The target was a STAS/SEC14 domain-containing protein from Flammeovirga, possibly a single domain of the full protein. The site combined helix, strand and loop, with hydrophobic side chains lying among charged ones. The binder was a 120-residue nanobody, and both chains are numbered sequentially, without an antibody numbering scheme.

Target sequence: MKFNQIYKSDFQEIGYNESYQIIKSTWNTPINLSEKIYRQELNQYFDILKQTTPKNVLVDAVKAYYQILPETQEWMQKRSFEIHKEVNLKKMAWLVSSDLFSQMTFDQAIENLNEVVEFQLKYFDDLDDAQNWLK

Starting nanobody: DVQLVESGGGLVQAGGSLGLSCAASGTTSGSLVVGWYRQAPGKQREMVATSRGETTIDYADSAKGRFTISRDNAKNTVYLQMNSLKPEDTAVYYCNYLGFSDRILLPWYWGQGTQVTVSS

Structure prediction before any mutation:
């Protein structure tokens, strides 16, 4: 499955597969990333969702080592609800972080999102399995 | 529920070796990501080594070339072989893993850890 790159920074790469309407957000974040930079990267993700209105999202968090602080988790939840509902998201595949601490904070940040926005959320440890589920 | 029991810690002189083990029990389904973490007094808990299946292994820079993560799926056990130990490796060592059931994350808990003390 091929994704056309539409955004790249030191900390996130976002690609789009137009045929399957999938946004793939790939995170590469150190544990000591600043909260300000993390929020900026999240805003890029949300802006791209609004611009592309995908059916499905693949979050690749394999190298996402930043641990989301409680205040950022609350900020993220509020924005996530609005944006994912606005684009009428259907599925989110989450390729889990290699670090349990980081993944725990991501799970807290998206707690109840798929129930409120009514999309399917599933977790994966393999990229091909995640991509196949989204097809 | 997943329960974790770390063992194998102790006091060792610099340059020595220790093998840690982590027994996991409880319901796990689907693929498994496992890791070793450590926390020295007054420091944040940090990743030491992780394993995603048999072929995807990642080490912290401080552990590369000295530590080896491995697993015995038949015993549901994860190991950390630590060689060429240094005083800065002194910490409580924890294992953890990420389990799924129907692609839903299972609850997870930290165990009590196992103390590793490396003397000069």
């Amino acid at each position: 499955m091929k994704f056309n790159q539409i955004y790249k920074s030191d900390f996130q790469e976002i690609g789009y597969n137009e045929s399957y309407q999938i946004i793939k957000s790939t995170w590469n974040t150190p544990i000591n990333l600043s909260e300000k930079i993390y929020r900026q990267e999240l805003n890029q993700y949300f802006d791209i969702l609004k611009q592309t209105t995908p059916k499905n999202v693949l979050v690749d968090a394999v190298k996402a080592y930043y641990q989301i602080l409680p205040e950022t988790q609350e900020w993220m939840q509020k924005r996530s609800f609005e944006i994912h509902k606005e684009v009428n998201l259907k599925k989110m595949a989450w390729l889990v972080s290699s670090d349990l601490f980081s993944q725990m904070t991501f799970d807290q940040a998206i707690e109840n999102l798929n129930e409120v926005v009514e999309f399917q959320l599933k977790y994966f440890d393999d990229l091909d399995d995640a991509q196949n589920w989204l097809k | 529920d997943v329960q974790l029991v770390e063992s194998g810690g102790g006091l060792v002189q610099a340059g020595g070796s220790l093998g840690l083990s982590c027994a996991a029990s409880g319901t796990t389904s689907g693929s498994l990501v496992v890791g070793w973490y450590r926390q020295a007094p007054g420091k944040q808990r940090e990743m030491v080594a992780t394993s995603r299946g048999e072929t995807t292994i990642d080490y912290a820079d401080s552990a590369k070339g000295r530590f080896t993560i491995s697993r015995d799926n038949a015993k549901n056990t994860v190991y950390l072989q630590m060689n060429s130990l240094k005083p800065e490796d002194t910490a409580v060592y924890y294992c953890n893993y990420l389990g799924f059931s129907d692609r839903i994350l299972l609850p997870w808990y930290w165990g009590q850890g196992t103390q590793v003390t490396v003397s000069s």

Nothing was tested at the bench; all structures and binding effects were computed. Each design was compared with the parent sequence, the best found up to that point. Substitutions are always in the binder, and target residues are identified as such.

## Design 1: positions 54 and 56

E54→R and T56→L changed two CDR2 residues that had no steady hold on the target. Predicted binding was reduced. The model could not place the variant with confidence, so no contacts explained the loss.

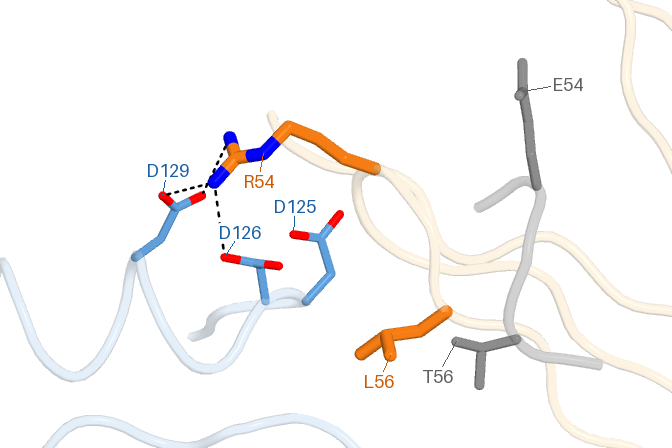
E54→R and T56→L with target D125, D126 and D129, showing old side chains in gray, new ones in orange and target residues in blue. Only one of the repeated predictions is pictured each time, with dashes for its possible hydrogen bonds; the discussion ignores those that don't recur across predictions.

## Design 2: positions 32 and 52

L32→F altered a CDR1 residue whose backbone hydrogen-bonded to target D125. R52→L removed a CDR2 arginine that touched target V62 and hydrogen-bonded to the backbone of target V96 and D125. The pair underperformed in silico, and no reliable binding geometry emerged. Leucine has no side-chain donors to replace those of arginine, a plausible cause, although F32 may have contributed.

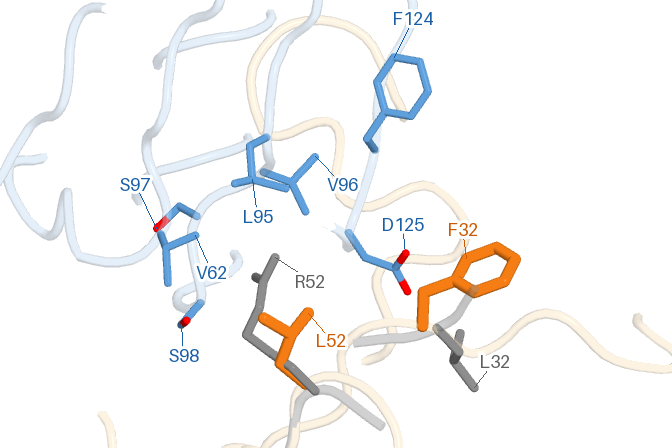
R52→L and L32→F, laid onto the parent's pose, with target V62, V96 and D125.

## Design 3: positions 53, 54, 58 and 100

G53→E and E54→R changed CDR2 residues without lasting contacts, while D58→E lengthened one that hydrogen-bonded to target Y65. In CDR3, F100→V shrank a side chain resting on target V96, Y123, F124 and D125. Predicted binding was greatly improved, and this became the parent sequence.

V100 kept the same neighbors, suggesting that an aromatic ring was unnecessary there. E58 lay against target Y65, and binder T50 gained a hydrogen bond to the backbone of target S98. Neither E53 nor R54 made steady contact, and no single substitution could be credited.

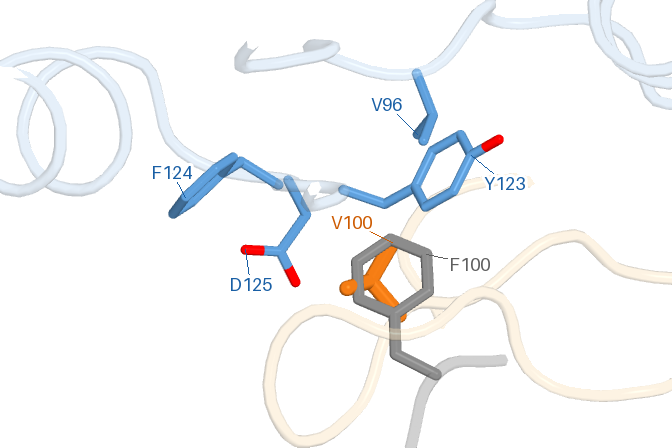
F100→V with target V96, Y123, F124 and D125.

## Design 4: positions 98 and 104

L98→Y and I104→G were both in CDR3, where L98 nestled against target V96, L100 and Q103, and I104 only grazed target Y123. The combination was computed to be favorable and was carried forward.

Y98 retained contact with target L100 and hydrogen-bonded to the backbone of target S97. The binder shifted, bringing its framework M47 against target Y65 and D99. Tyrosine offers both a nonpolar ring and a hydroxyl, which may suit a place where leucine adjoins exposed backbone, though G104 could also have helped the loop settle.

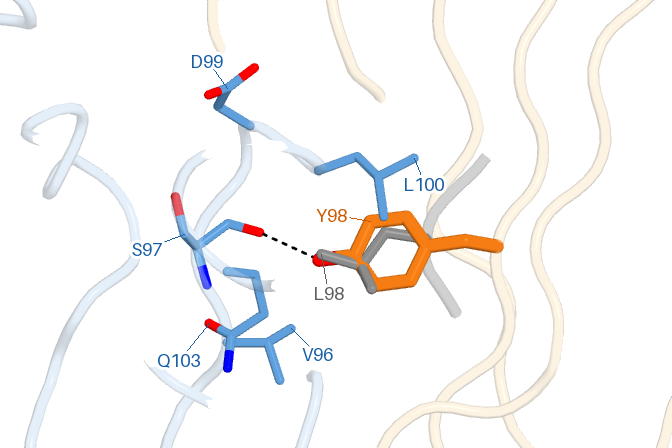
L98→Y with target V96, S97, L100 and Q103.

## Design 5: positions 54, 96, 100 and 105

R54→K changed a residue that by now formed salt bridges with target D126 and D129. It came with N96→W, V100→Q and L105→R in CDR3. N96 had brushed target L100, V100 had covered target V96, Y123 and F124, and L105 had touched target Q103. By the model, the variant was less likely to bind.

K54 kept only the bridge to target D129, and R105 found no stable partner. Q100 hydrogen-bonded to the backbone of target Y123 but left its other neighbors. W96 met target S98 and L100, while binder Y37 lost its hydrogen bond to the target L100 backbone. The new contacts apparently did not repay these losses.

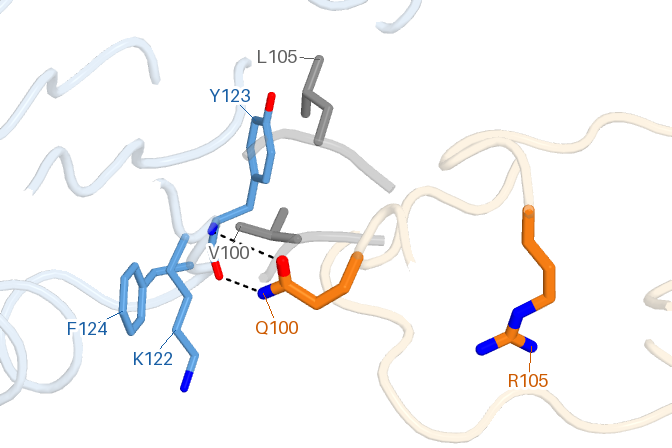
V100→Q and L105→R with target K122, Y123 and F124, the parent laid onto the new pose.

## Design 6: positions 56 and 96

T56→L and N96→W enlarged a residue with no regular contact and one at the edge of target L100, respectively. Predicted binding was reduced.

L56 just reached target V62. W96 pressed against target L100, but binder Y37 again lost its backbone hydrogen bond, and binder W110 left target F101. The repeated loss suggested that tryptophan crowded the framework's contact with this helix.

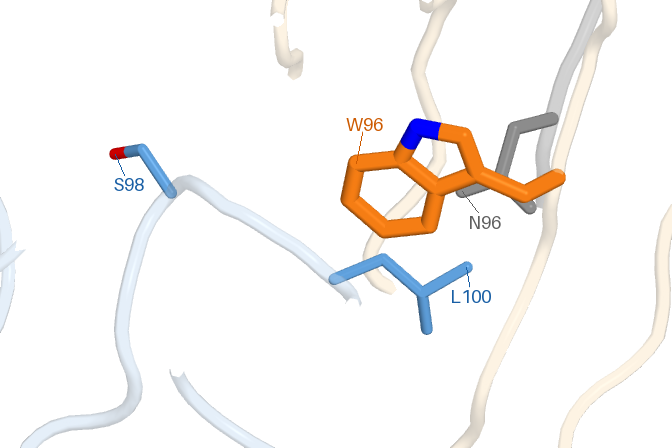
N96→W with target S98 and L100.

## Design 7: positions 58 and 98

E58→I replaced a glutamate lying against target V62, K63 and S98. Y98→G removed the side chain that engaged target S97 and L100. The result was computed to be strongly unfavorable.

G98 made no steady contact, I58 lost target K63, and binder R54 lost its bridge to target D126. Deleting a central ring probably left a gap, although the lost charge at position 58 may also have mattered.

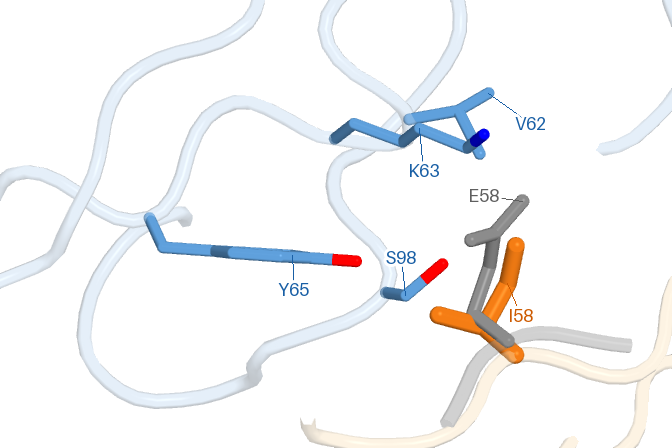
E58→I with target V62, K63, Y65 and S98.

## Design 8: positions 31 and 101

S31→A removed the hydroxyl from a CDR1 residue hydrogen-bonded to target D125, and S101→D added charge at the fringe of target Y123. This design underperformed the parent sequence in silico.

A31 no longer engaged the target, D101 stayed peripheral, and binder D102 lost packing against target K122. The missing hydrogen bond was a likely cost, and adjacent aspartates may also have disturbed CDR3.

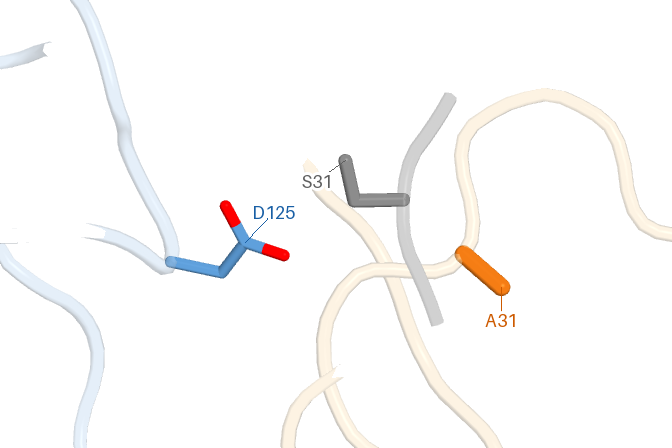
S31→A with target D125.

## Design 9: positions 58 and 104

E58→Q neutralized the residue beside target V62, K63 and S98, while G104→L added bulk where glycine skimmed target Y123. The model made binding less likely.

Q58 kept its neighbors and added a hydrogen bond to target Y65, and L104 remained marginal. These contacts did not explain the decline, though weaker attraction to target K63 was a possibility.

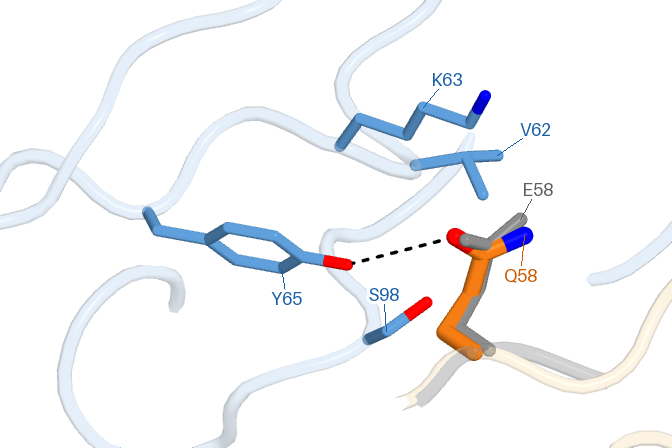
E58→Q with target V62, K63, Y65 and S98.

## Design 10: positions 33 and 56

V33→I extended a CDR1 residue in light contact with target V96 and D125. T56→L replaced a threonine that had no steady partner. The variant outperformed the parent sequence in silico and took its place.

L56 settled against target V62, and I33 also brushed target S97. Binder R52 gained a hydrogen bond to the target D125 backbone, and binder L105 reached target M104. Modest nonpolar additions seemed to improve the fit. Since T56→L had appeared in two less favorable designs, any benefit from it depended on the accompanying residues.

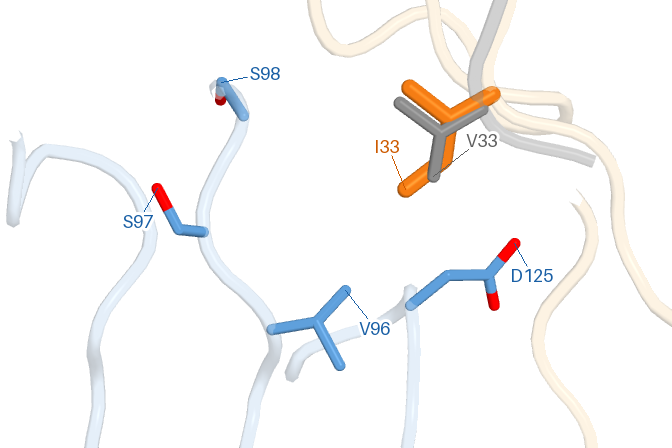
V33→I with target V96, S97, S98 and D125.

## Design 11: positions 54 and 101

R54→K exchanged the cation bridging target D126 and D129, and S101→I enlarged a residue that hardly reached target Y123. Predicted binding was essentially unchanged, so the parent sequence was kept.

K54 preserved both bridges, and I101 remained at the margin. Either positive side chain appeared able to serve this acidic patch.

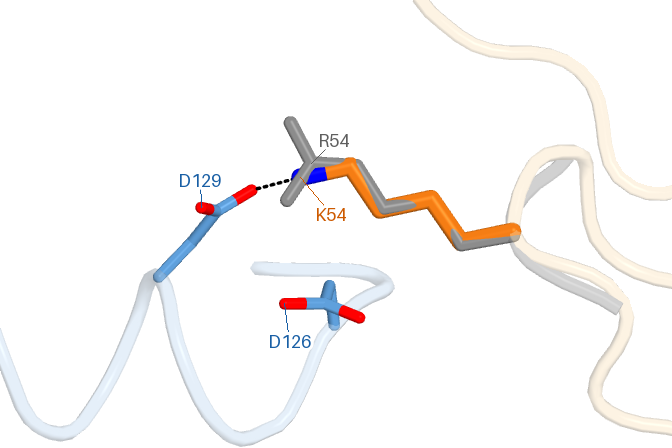
R54→K with target D126 and D129.

## Design 12: positions 33 and 108

I33→K introduced charge at a position lightly touching target V96, S97 and D125. W108→F reduced the CDR3 ring lying on target L100 and M104. By the model, this design was much less likely to bind.

K33 formed a salt bridge with target D125, and F108 kept both neighbors, but binder T50, L56 and L105 each lost a packing contact. The lysine may have disturbed the fit, or the smaller ring may have covered the helix less well.

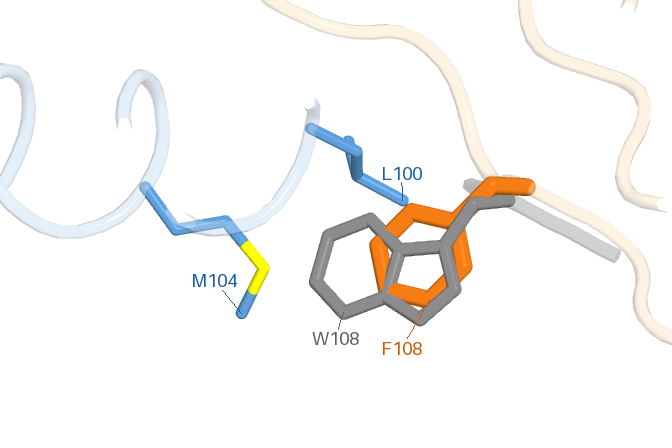
W108→F with target L100 and M104.

## Design 13: positions 33, 52, 98 and 101

I33→L and S101→F changed residues with only glancing contacts. R52→L and Y98→Q changed two hydrogen-bonding residues, the arginine engaging target V96, S98 and D125, and the tyrosine engaging target S97 and S98 while resting on target L100. Predicted binding was sharply reduced.

As with the earlier R52→L variant, the model found no convincing placement. This was consistent with an anchoring role for the arginine, without isolating it.

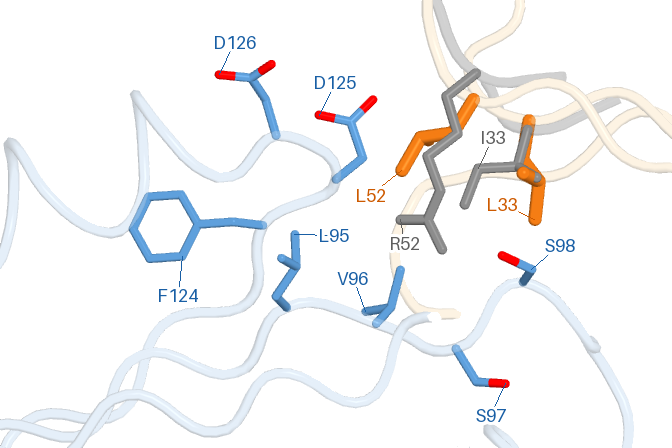
R52→L and I33→L, laid onto the parent's pose, with target V96, S97, S98 and D125.

## Design 14: positions 33 and 58

I33→L moved the branch of the side chain near target V96, S97 and D125, and E58→S shortened the one spanning target V62, K63 and S98. The pair was computed to be unfavorable.

The binder shifted, with L33 against target S98 and D99 and S58 hydrogen-bonded to target S98. Binder L56 left target V62, and binder Y98 lost its bond to target S97. Serine was probably too short to replace glutamate, although leucine may also have driven the shift.

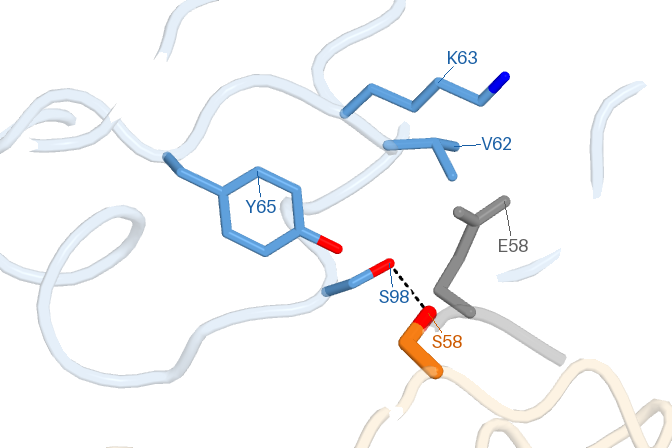
E58→S with target V62, K63, Y65 and S98.

## Design 15: positions 98, 101, 102 and 105

Y98→L, S101→N, D102→S and L105→F all lay in CDR3. Y98 had hydrogen-bonded to the backbone of target S97 and S98, and S101 had grazed target Y123. D102 had a salt bridge to target K122 and a backbone pairing with target Y123, while L105 touched target Q103, M104 and D107. The set underperformed in silico.

L98 retained target L100 without the hydrogen bonds, and S102 kept the backbone pairing without the bridge. F105 touched target V96 and Q103, and N101 stayed peripheral. The lost polar interactions offered a likely explanation.

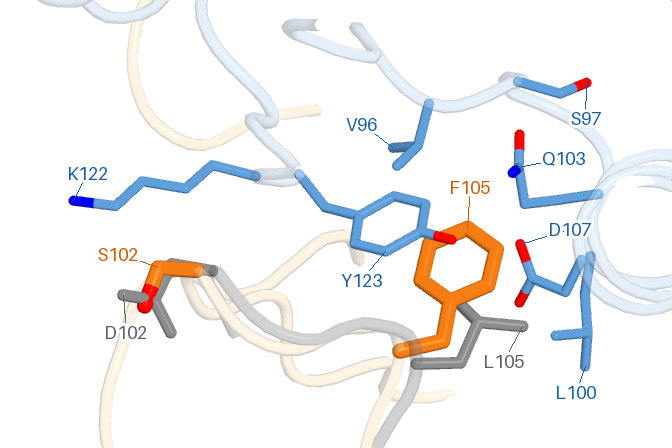
L105→F and D102→S with target V96, Q103, D107, K122 and Y123.

## Design 16: positions 53, 98, 101 and 105

Y98→L, S101→N and L105→F were repeated from the same parent sequence, now with E53→G, which removed a negative charge close to target D125. The model rated this combination highly unfavorable.

L98 again lacked hydrogen bonds, F105 scarcely reached target D107, and N101 and G53 made only faint contact. Binder R52 lost its bond to target D125, and binder R54 lost packing against target D126. Any relief of repulsion was seemingly outweighed, perhaps partly because glycine loosened CDR2.

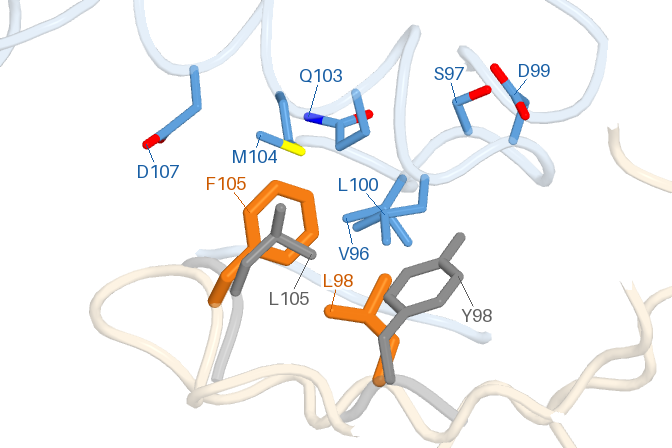
L105→F and Y98→L with target S97, L100, Q103, M104 and D107.

## Design 17: positions 101 and 104

S101→G and G104→M changed two residues on the outskirts of target Y123. Predicted binding stayed about the same, and the parent sequence was retained.

G101 had no steady contact, and binder M104 remained marginal. Binder D102 lost its backbone pairing with target Y123, while binder V100 reached target F124 and binder R103 reached target K122. These changes may have offset each other.

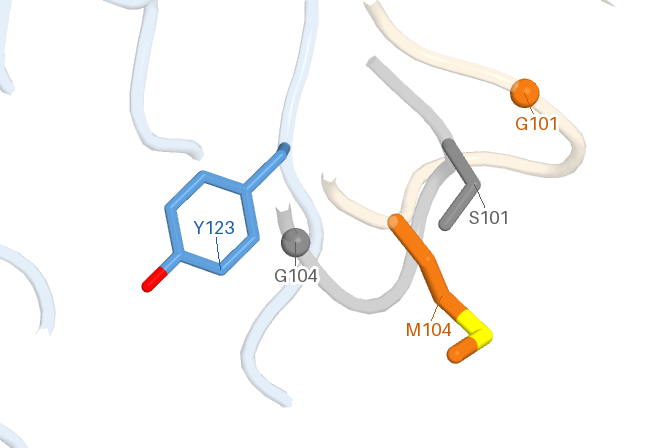
G104→M and S101→G with target Y123.

## Design 18: positions 96 and 105

N96→F and L105→F placed rings where asparagine had brushed target L100 and leucine had lain along target Q103, M104 and D107. Predicted binding fell steeply.

No trustworthy complex was obtained. Crowding against the helix was a reasonable guess, since every design with an aromatic residue at either position had fared worse than its parent.

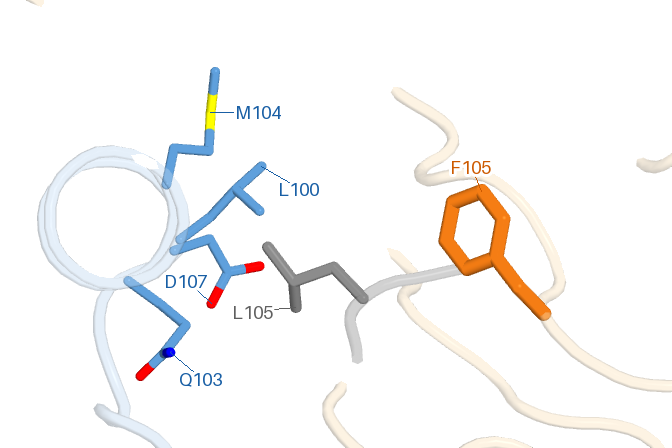
L105→F, laid onto the parent's pose, with target L100, Q103, M104 and D107.

## What the predictions favor

Design 10 was the best overall, with a confidently modelled interface and much better predicted binding than the starting nanobody. It carried V33→I, G53→E, E54→R, T56→L, D58→E, L98→Y, F100→V and I104→G.

Final nanobody: DVQLVESGGGLVQAGGSLGLSCAASGTTSGSLIVGWYRQAPGKQREMVATSRERTLIEYADSAKGRFTISRDNAKNTVYLQMNSLKPEDTAVYYCNYYGVSDRGLLPWYWGQGTQVTVSS

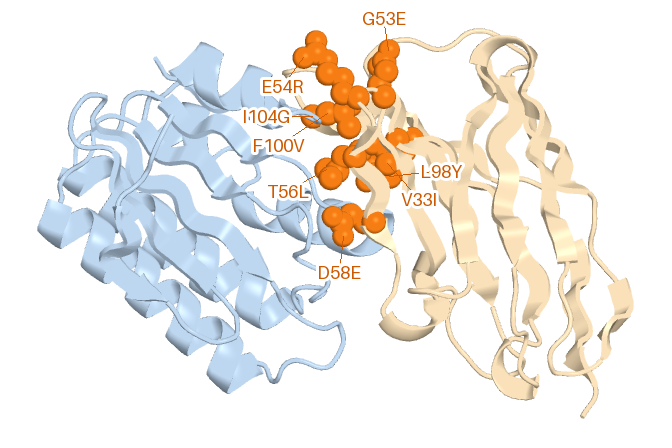
The final complex, with the target in pale blue, the binder in pale orange and side chains that differ from the start as orange spheres.

Because substitutions were made in groups, individual preferences remain inferences. The predictions favor covering the target's L100, F101 and M104 with the binder's aromatic Y37, Y98, W108 and W110, with L105 alongside. They also favor hydrogen bonds to the target's backbone, from binder R52 to V96 and D125, and from binder Y98 to S97 and S98.

Around this center, the favored binder offers a hydroxyl at 31 for target D125, arginine or lysine at 54 for target D126 and D129, aspartate at 102 for target K122, and glutamate at 58 beside target K63. Aliphatic side chains suit positions 33, 56 and 100, while 101 and 104 tolerate some variation. The predictions argue against aromatic bulk at 96 or 105, against replacing R52 or Y98, and against gaining one salt bridge or hydrogen bond at the expense of the surrounding fit.